# Designing a minibinder for a bacterial response regulator

Our target is a two-component system response regulator from Caulobacter vibrioides.

Target sequence: MPPAVIAVIDDDALVRAAIASLIRSYDYQTIVFASAAEFLATPPEAVSCIVSDLQMPELTGLDLARALHAADGPPLILMTAHSTPSARQDAADAGVRAVLEKPLDPEVLVAVIRDAITDRA

Starting minibinder: EKKVITKEVIREYKKEFFKIFQEIRQGKSLSEIQKKLRKELEEVKKFLLEAKEENGENMDVEELLKEVLGKDLLEAIEKVLNMDEKELEKQ

This is the structural model for those sequences.
């Protein structure tokens, strides 16, 4: 069985690299994107789970969530510096698997990814 | 196949780097962040040197560091270590 592929979307190159490297240490593969627009323009073929920042230029993580929901896409996990009840409700309506508030606990992030992949099967 | 270098050990170091990078966004001083990054990087290098000596490995510690952390994470660490406060404010 090939390793599951996790897409990491974050316009912060430093955080993106740290997240991707952490995820790979759990025997996943990663593919990284600097923006939701980049991801949507050339969607990868076999992504098991998407981890995306919520606040990004042009297209937000909620814009991404809505596009993925309409296409019955893979599970999406959002990361945010501060969630509001409105943002959490919008994420839930768009089918977002989880909204994680920064600073992230690395063990929680990986556990949420693992649960998302397991429940999808 | 090195007995000392395991994915589990490397994972713990990567968790620490991840936590430190998030502190940049929490308003911690650049000096404190750089100090933590240097300490953590030195700990990884020390671990790799010990593993190299125990296994007779001839690969340079810098090459091992690139292999275990990956090029992208190592470049991110070095970028932060070379920043000044002006550069951080523009991020």
């Amino acid at each position: 069985m090939p390793p599951a592929v996790i897409a990491v979307i974050d316009d912060d190159a430093l955080v993106r690299a740290a997240i991707a490297s952490l995820i790979r240490s759990y025997d996943y593969q990663t593919i990284v994107f600097a923006s939701a627009a980049e991801f949507l323009a050339t969607p990868p073929e076999a992504v098991s789970c998407i981890v995306s920042d919520l606040q990004m230029p042009e297209l937000t993580g909620l814009d991404l969530a809505r596009a993925l929901h309409a296409a019955d896409g893979p599970p999406l996990i959002l990361m945010t510096a501060h969630s509001t009840p409105s943002a959490r409700q919008d994420a839930a309506d768009a089918g977002v698997r989880a909204v994680l508030e920064k600073p992230l606990d690395p063990e929680v992030l990986v556990a949420v990814i693992r649960d998302a992949i397991t429940d999808r099967a | 196949e090195k007995k000392v270098i395991t994915k589990e050990v490397i994972r713990e170091y990567k968790k620490e780097f991840f936590k430190i990078f998030q502190e940049i966004r929490q308003g911690k001083s650049l000096s404190e962040i750089q100090k933590k990054l240097r300490k953590e990087l030195e700990e990884v290098k020390k671990f790799l040197l010990e593993a190299k000596e125990e296994n007779g490995e001839n690969m340079d510690v810098e090459e091992l560091l690139k292999e275990v952390l990956g090029k992208d994470l190592l470049e991110a660490i070095e970028k932060v270590l070379n920043m000044d406060e002006k550069e951080l404010e523009k991020q």

Every structure and binding effect here is a computed prediction, presumably reasonable but never measured.

## R11I and K15R

We begin with two swaps in the binder's first helix. Arg11 rests against the target's Ser25 and Tyr26 and hydrogen-bonds to the Ser25 backbone, while Lys15 touches target Pro106 and forms a salt bridge with Glu107.

With isoleucine and arginine in their places, the design ranks lower than the start. Ile11 keeps the packing but cannot make the hydrogen bond, and Arg15 keeps only Pro106. Either loss could matter, and we carry neither swap forward.

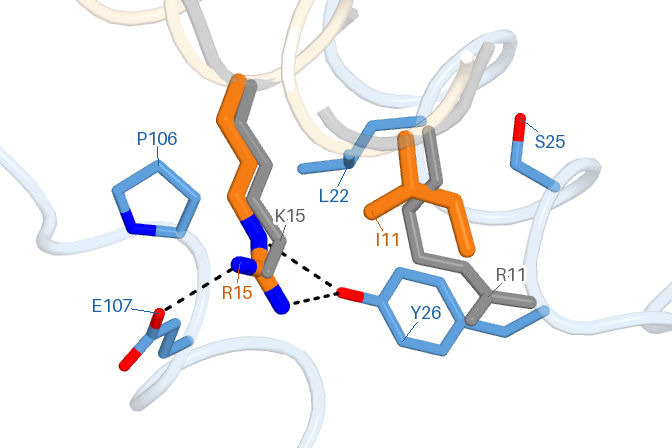
R11I and K15R, with old side chains in gray, new ones in orange, and target residues including Ser25, Tyr26, Pro106 and Glu107 in blue. In every panel, a dashed line is a polar contact in that particular model; some don't hold up in repeat predictions, and the text doesn't count them.

## K14M and K15A

Binder Lys14 lies against target Ser21 and Leu22, hydrogen-bonding to Ser21 through both side chain and backbone. It becomes methionine, and Lys15, the partner of target Glu107, becomes alanine.

The modelled interface improves, making this the running best. Met14 gives up the hydrogen bonds but extends its packing to Ser25, Ala15 still touches Pro106, and binder Arg11 gains a salt bridge with target Asp27. We can't divide the credit, but the Glu107 bridge appears dispensable.

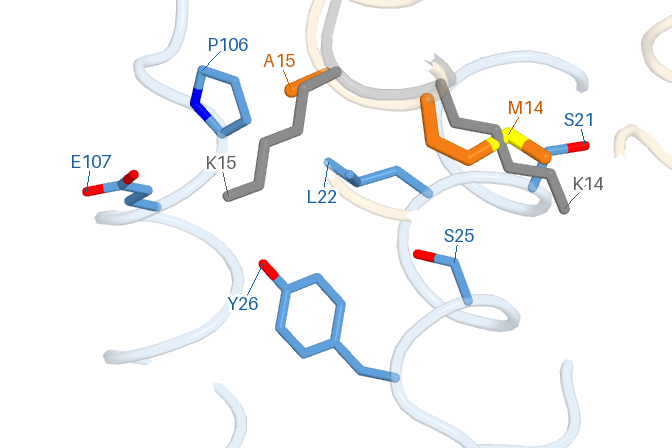
K14M and K15A beside target Ser21, Leu22, Ser25, Pro106 and Glu107.

## A76G

Now to the binder's fourth helix, where Ala76 sits against target Leu14. Removing its methyl group is predicted to destabilize the complex, so alanine stays. Gly76 only grazes the leucine, and binder Asp72 loses its salt bridge with target Arg24. Glycine probably costs both packing and helix rigidity.

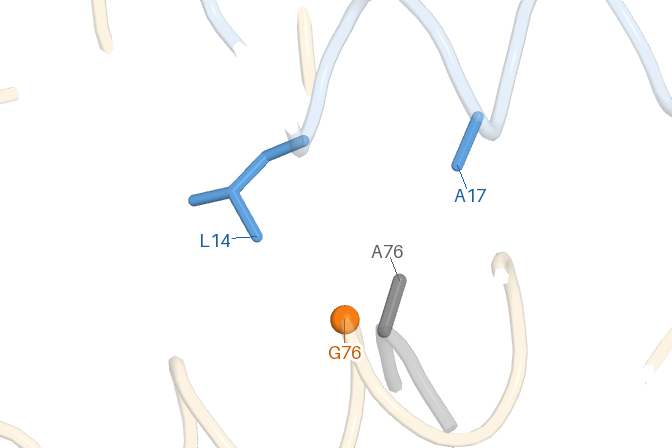
A76G near target Leu14 and Ala17.

## M14R

Back at binder position 14, the methionine covering target Ser21, Leu22 and Ser25 becomes arginine. This design ranks higher and takes over as the running best.

Arg14 keeps all that packing and restores the Ser21 hydrogen bonds, while binder Phe18 gains contact with target Leu109. Arginine's long stem and polar tip seem to combine what methionine and lysine each offered, enough to outweigh the nearby positive charge of target Arg24.

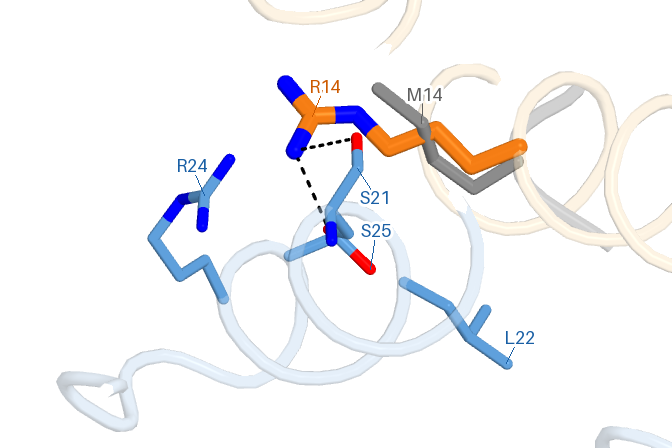
M14R with target Ser21, Leu22, Arg24 and Ser25.

## I10V and A15M

Binder Ile10 just brushes target Ser25, and Ala15 touches Pro106. With valine and methionine there, the modelled interface deteriorates, and we keep the running best.

Val10 remains peripheral. Met15 reaches target Leu22, Tyr26, Pro106 and Glu107, but binder Phe18 loses its contact with Leu22. Perhaps the methionine crowds its neighbor, though the pair leaves that unproven.

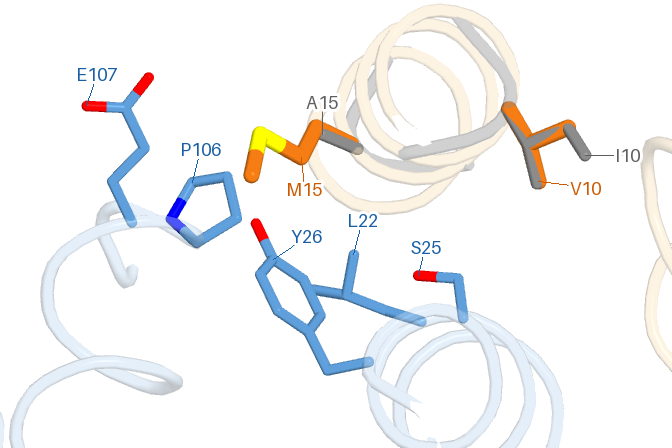
A15M and I10V near target Leu22, Ser25, Tyr26, Pro106 and Glu107.

## R14E and F21V

Here we reverse the charge of binder Arg14, on target Ser21, Leu22 and Ser25, and shrink Phe21, which rests on target Ala18. The design ranks far lower and is set aside.

Glu14 keeps the packing and one Ser21 hydrogen bond but loses the bond to the backbone, plausibly because a carboxylate cannot donate to a carbonyl. Val21 touches target Leu14, Val15 and Ala18. Other contacts shift too, including loss of the bridge to target Arg24, so neither swap can take all the blame.

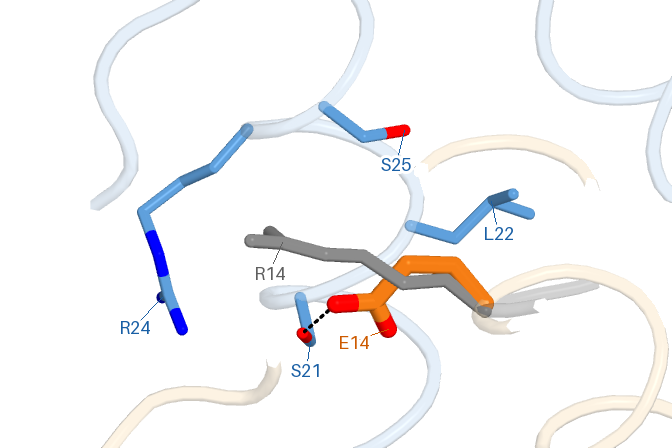
R14E with target Ser21, Leu22, Arg24 and Ser25.

## M59K

Met59 sits in a binder loop with no lasting target contact. Lysine leaves the ranking essentially unchanged. It finds no partner either, which likely explains the indifference, and we keep methionine.

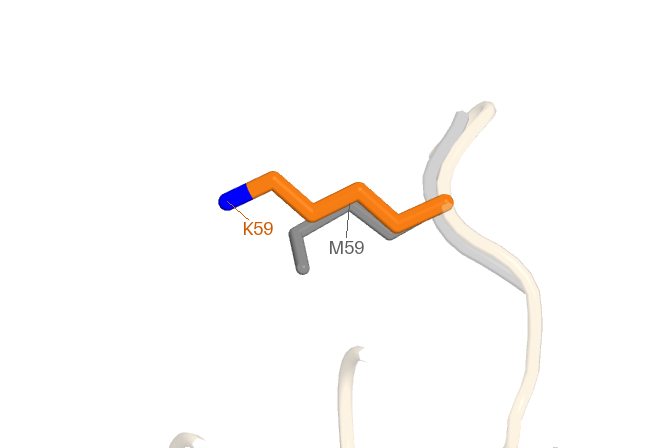
M59K, with no target residue close enough to be drawn.

## R25E

Binder Arg25 forms a salt bridge with target Asp12. Turn it into glutamate, and the modelled interface holds about steady.

Glu25 approaches the like charges of target Asp10, Asp12 and Asp53, but it also packs against Val15 and pairs with Lys102. The gains may simply offset the repulsion. Arginine stays in the running best.

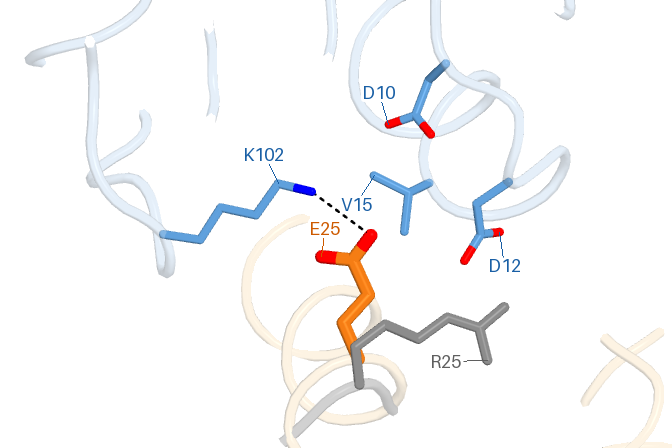
R25E among target Asp10, Asp12, Val15 and Lys102.

## A76Q

In the running best, binder Ala76 only skims target Leu14 and Ala17. Glutamine here is predicted to destabilize the complex, and we drop it.

Gln76 does pack against Leu14, but binder Gln91 loses its contact with that leucine. A longer polar side chain may suit this nonpolar spot poorly.

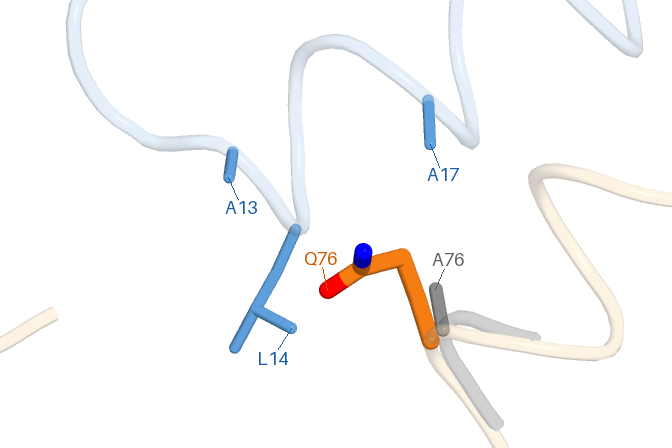
A76Q beside target Ala13, Leu14 and Ala17.

## K7N and R11Y

Binder Lys7 pairs with target Asp27, and Arg11 holds Ser25 and Tyr26. When they become asparagine and tyrosine, the modelled interface deteriorates sharply, so both swaps are discarded.

Asn7 has no steady partner. Tyr11 shifts to target Leu22, Tyr26 and Glu107, hydrogen-bonding to the Glu107 backbone, while binder Arg14 loses contact with Ser25. Removing two positive charges near Asp27 is a plausible cause.

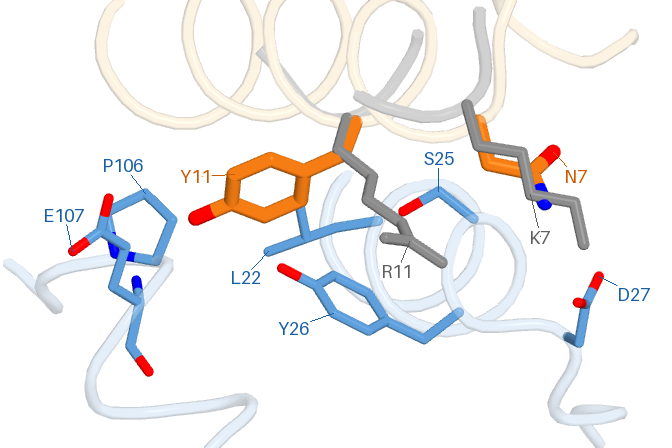
R11Y and K7N near target Leu22, Ser25, Tyr26, Asp27 and Glu107.

## D72E

Next we lengthen binder Asp72, the salt-bridge partner of target Arg24, by one carbon. The design ranks about level with the running best, which we retain. Glu72 makes the same bridge, suggesting that either acid can reach.

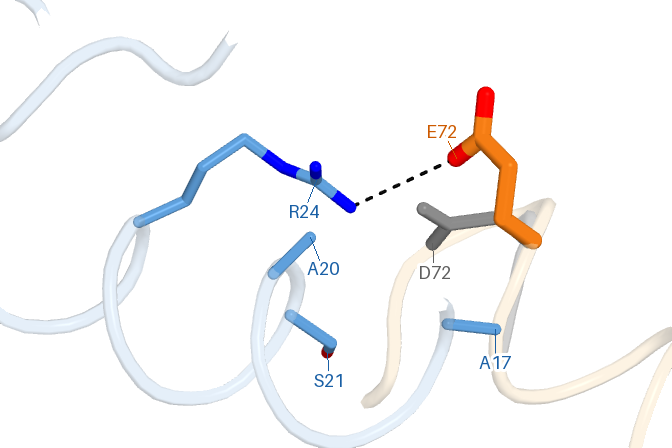
D72E with target Ala17, Ala20, Ser21 and Arg24.

## R11L and Q22Y

This design changes binder Arg11, on target Ser25 and Tyr26, along with Gln22, which packs against target Pro103 and Leu104 and hydrogen-bonds to the Leu104 backbone.

It ranks far lower and goes no further. No reliable bound arrangement emerges, so we have no new contacts to read. Disturbing two backbone hydrogen bonds at once may be too much.

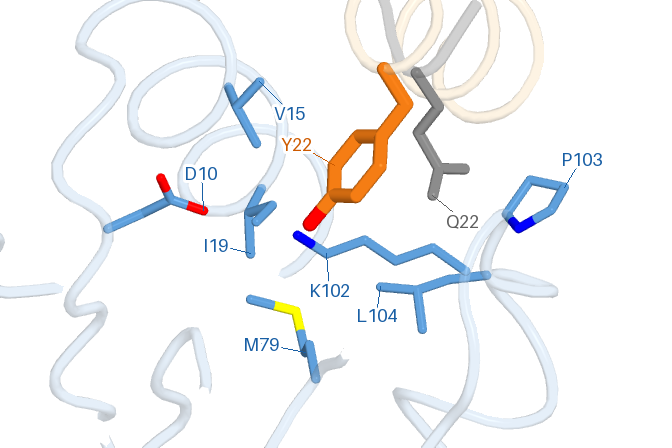
Q22Y near target Val15, Ile19, Lys102, Pro103 and Leu104.

## D72W and L73W

Binder Asp72 pairs with target Arg24, and Leu73 lies against target Ala18 and Ser21. Two tryptophans in their place are predicted to destabilize the complex severely, and we reject them.

The binder's placement becomes uncertain. Tryptophan cannot form the salt bridge, and two large rings may not fit against the target helix.

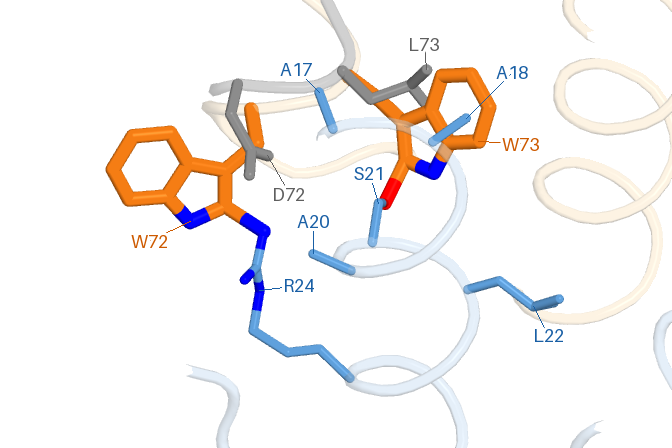
L73W and D72W beside target Ala17, Ala18, Ser21 and Arg24.

## K19R

Binder Lys19 leans on target Pro106. With arginine, the modelled interface is much the same, and lysine stays. Arg19 touches the same proline, presumably because either long stem will serve.

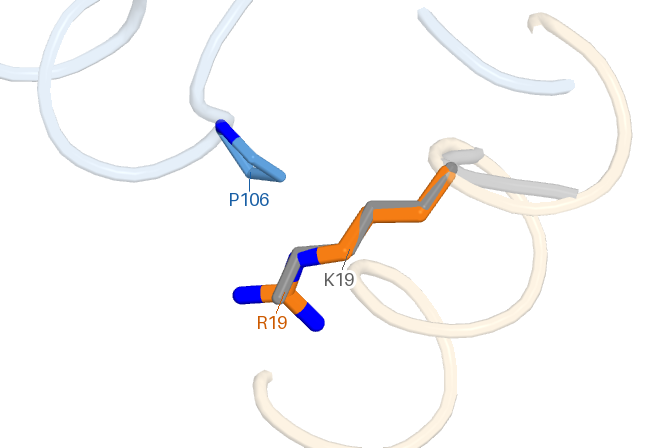
K19R next to target Pro106.

## R11K and R25E

We now combine lysine at binder position 11, where arginine holds target Ser25 and Tyr26, with glutamate at 25, where arginine pairs with target Asp12. The ranking hardly moves, and neither swap is adopted.

Glu25 again finds target Lys102. Lys11 keeps the packing without the backbone hydrogen bond. Since every design with an uncharged residue at 11 ranks lower, charge may matter more than that bond, although each of those designs carries a second swap.

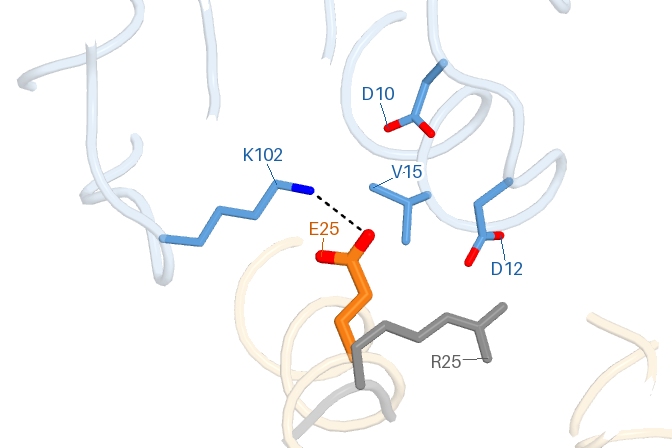
R25E with target Asp10, Asp12, Val15 and Lys102.

## Q22E and A76F

Binder Gln22, hydrogen-bonded to the target's Leu104 backbone, becomes glutamate, and Ala76, skimming target Leu14 and Ala17, becomes phenylalanine. The design ranks far below the running best and is dropped.

The model cannot place this binder with confidence. Glutamate lacks glutamine's hydrogen-bond donor, and phenylalanine may be too bulky, but we cannot separate the two effects.

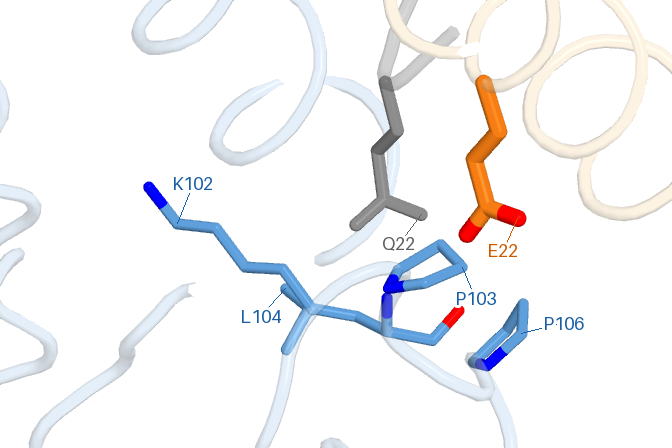
Q22E near target Lys102, Pro103, Leu104 and Pro106.

## R14E and A76V

Binder Arg14, bonded to target Ser21, again becomes glutamate, this time with valine replacing Ala76 beside target Leu14. The modelled interface deteriorates, so the running best stands.

Val76 packs against target Leu14 and Ala17, but Glu14 loses Leu22 and the Ser21 backbone bond. Binder Leu69 also loses its hydrogen bond to Ser21, and Leu73 leaves target Ala18. Both swaps may disturb how the binder sits on this helix.

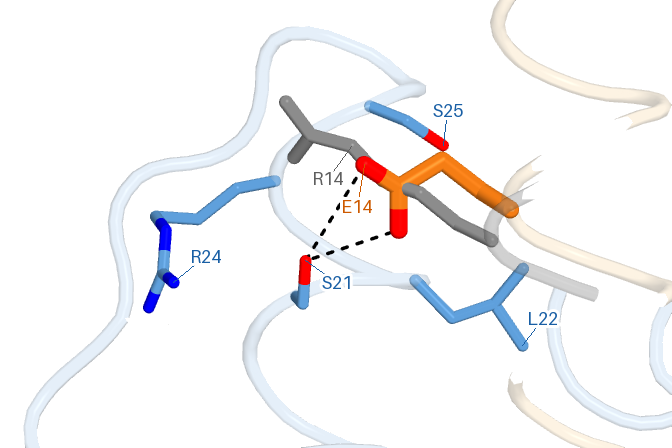
R14E beside target Ser21, Leu22, Arg24 and Ser25.

## F21M and I24L

Binder Phe21 rests on target Ala18, while Ile24 scarcely reaches target Leu14. Methionine and leucine here are predicted to stabilize the complex, giving us a new running best.

Met21 keeps Ala18 and adds Leu14. Binder Leu24 packs against that same leucine, as Ala76 and Lys79 now do too. Closer nonpolar packing around it is the likely benefit, though we can't credit either swap alone.

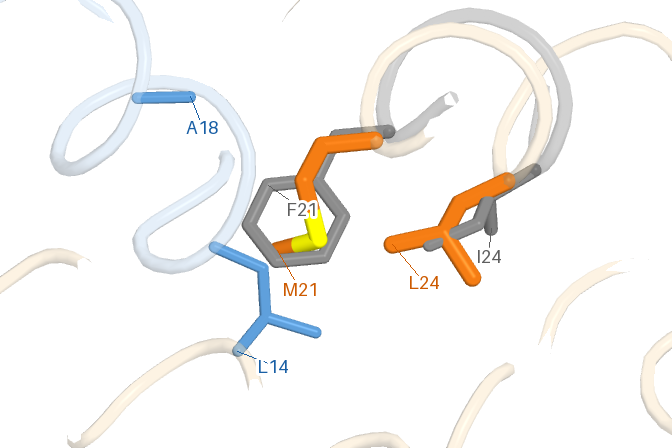
F21M and I24L with target Leu14 and Ala18.

## K35R and K79E

Binder Lys35, in the second helix, has no steady target contact, and Lys79 touches target Leu14. With arginine and glutamate, the design ranks about the same, so both lysines stay.

Arg35 remains out of contact, and Glu79 still packs against Leu14. That contact probably depends on the carbon stem more than the charge.

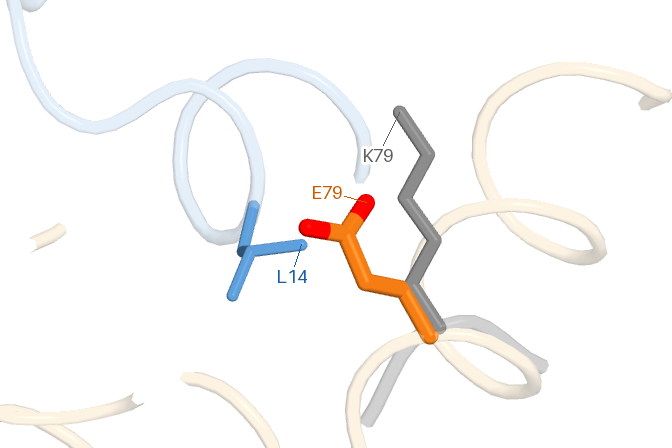
K79E next to target Leu14.

## The final design and what the target wants

The best design overall carries K14R, K15A, F21M and I24L. It ranks far higher than the start, and its interface is predicted with confidence.

Final sequence: EKKVITKEVIREYRAEFFKIMQELRQGKSLSEIQKKLRKELEEVKKFLLEAKEENGENMDVEELLKEVLGKDLLEAIEKVLNMDEKELEKQ

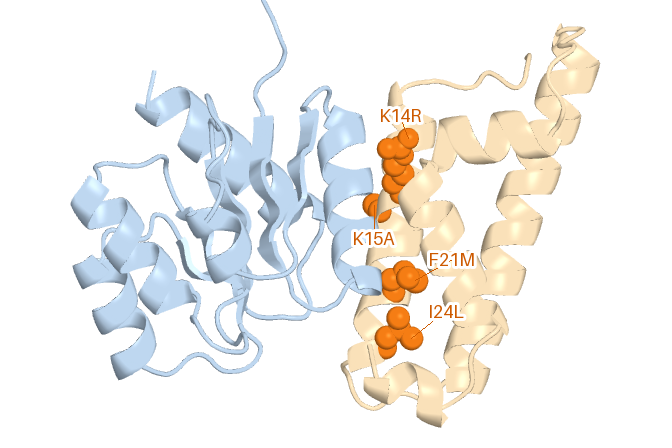
The whole final complex, with the target pale blue, the binder pale orange and the side chains that differ from the start as orange spheres.

So what do the predictions favor? They favor a nonpolar center, where binder Phe18, never swapped, lies against target Ala18, Ile19, Leu22, Leu104 and Pro106. Beside it, binder Met21 and Leu24 join Val80 around target Leu14, and Leu73 covers Ala18 and Ser21. Alanine is preferred at binder position 76, where both glycine and glutamine rank lower, and it is enough at 15.

Around that center, they favor arginine at binder position 14 to pack and hydrogen-bond at target Ser21, and positive side chains at 7 and 11 near target Asp27. They also support keeping binder Gln22 against the Leu104 backbone and an acid at 72 facing target Arg24. Binder positions 25 and 79 appear to accept either charge.

The predictions discourage glutamate at binder position 14, uncharged residues at 11, replacing Gln22, and bulky rings at 72, 73 or 76, though all those warnings come from paired swaps. And judge the whole interface, because a side chain that gains contacts can cost its neighbors theirs.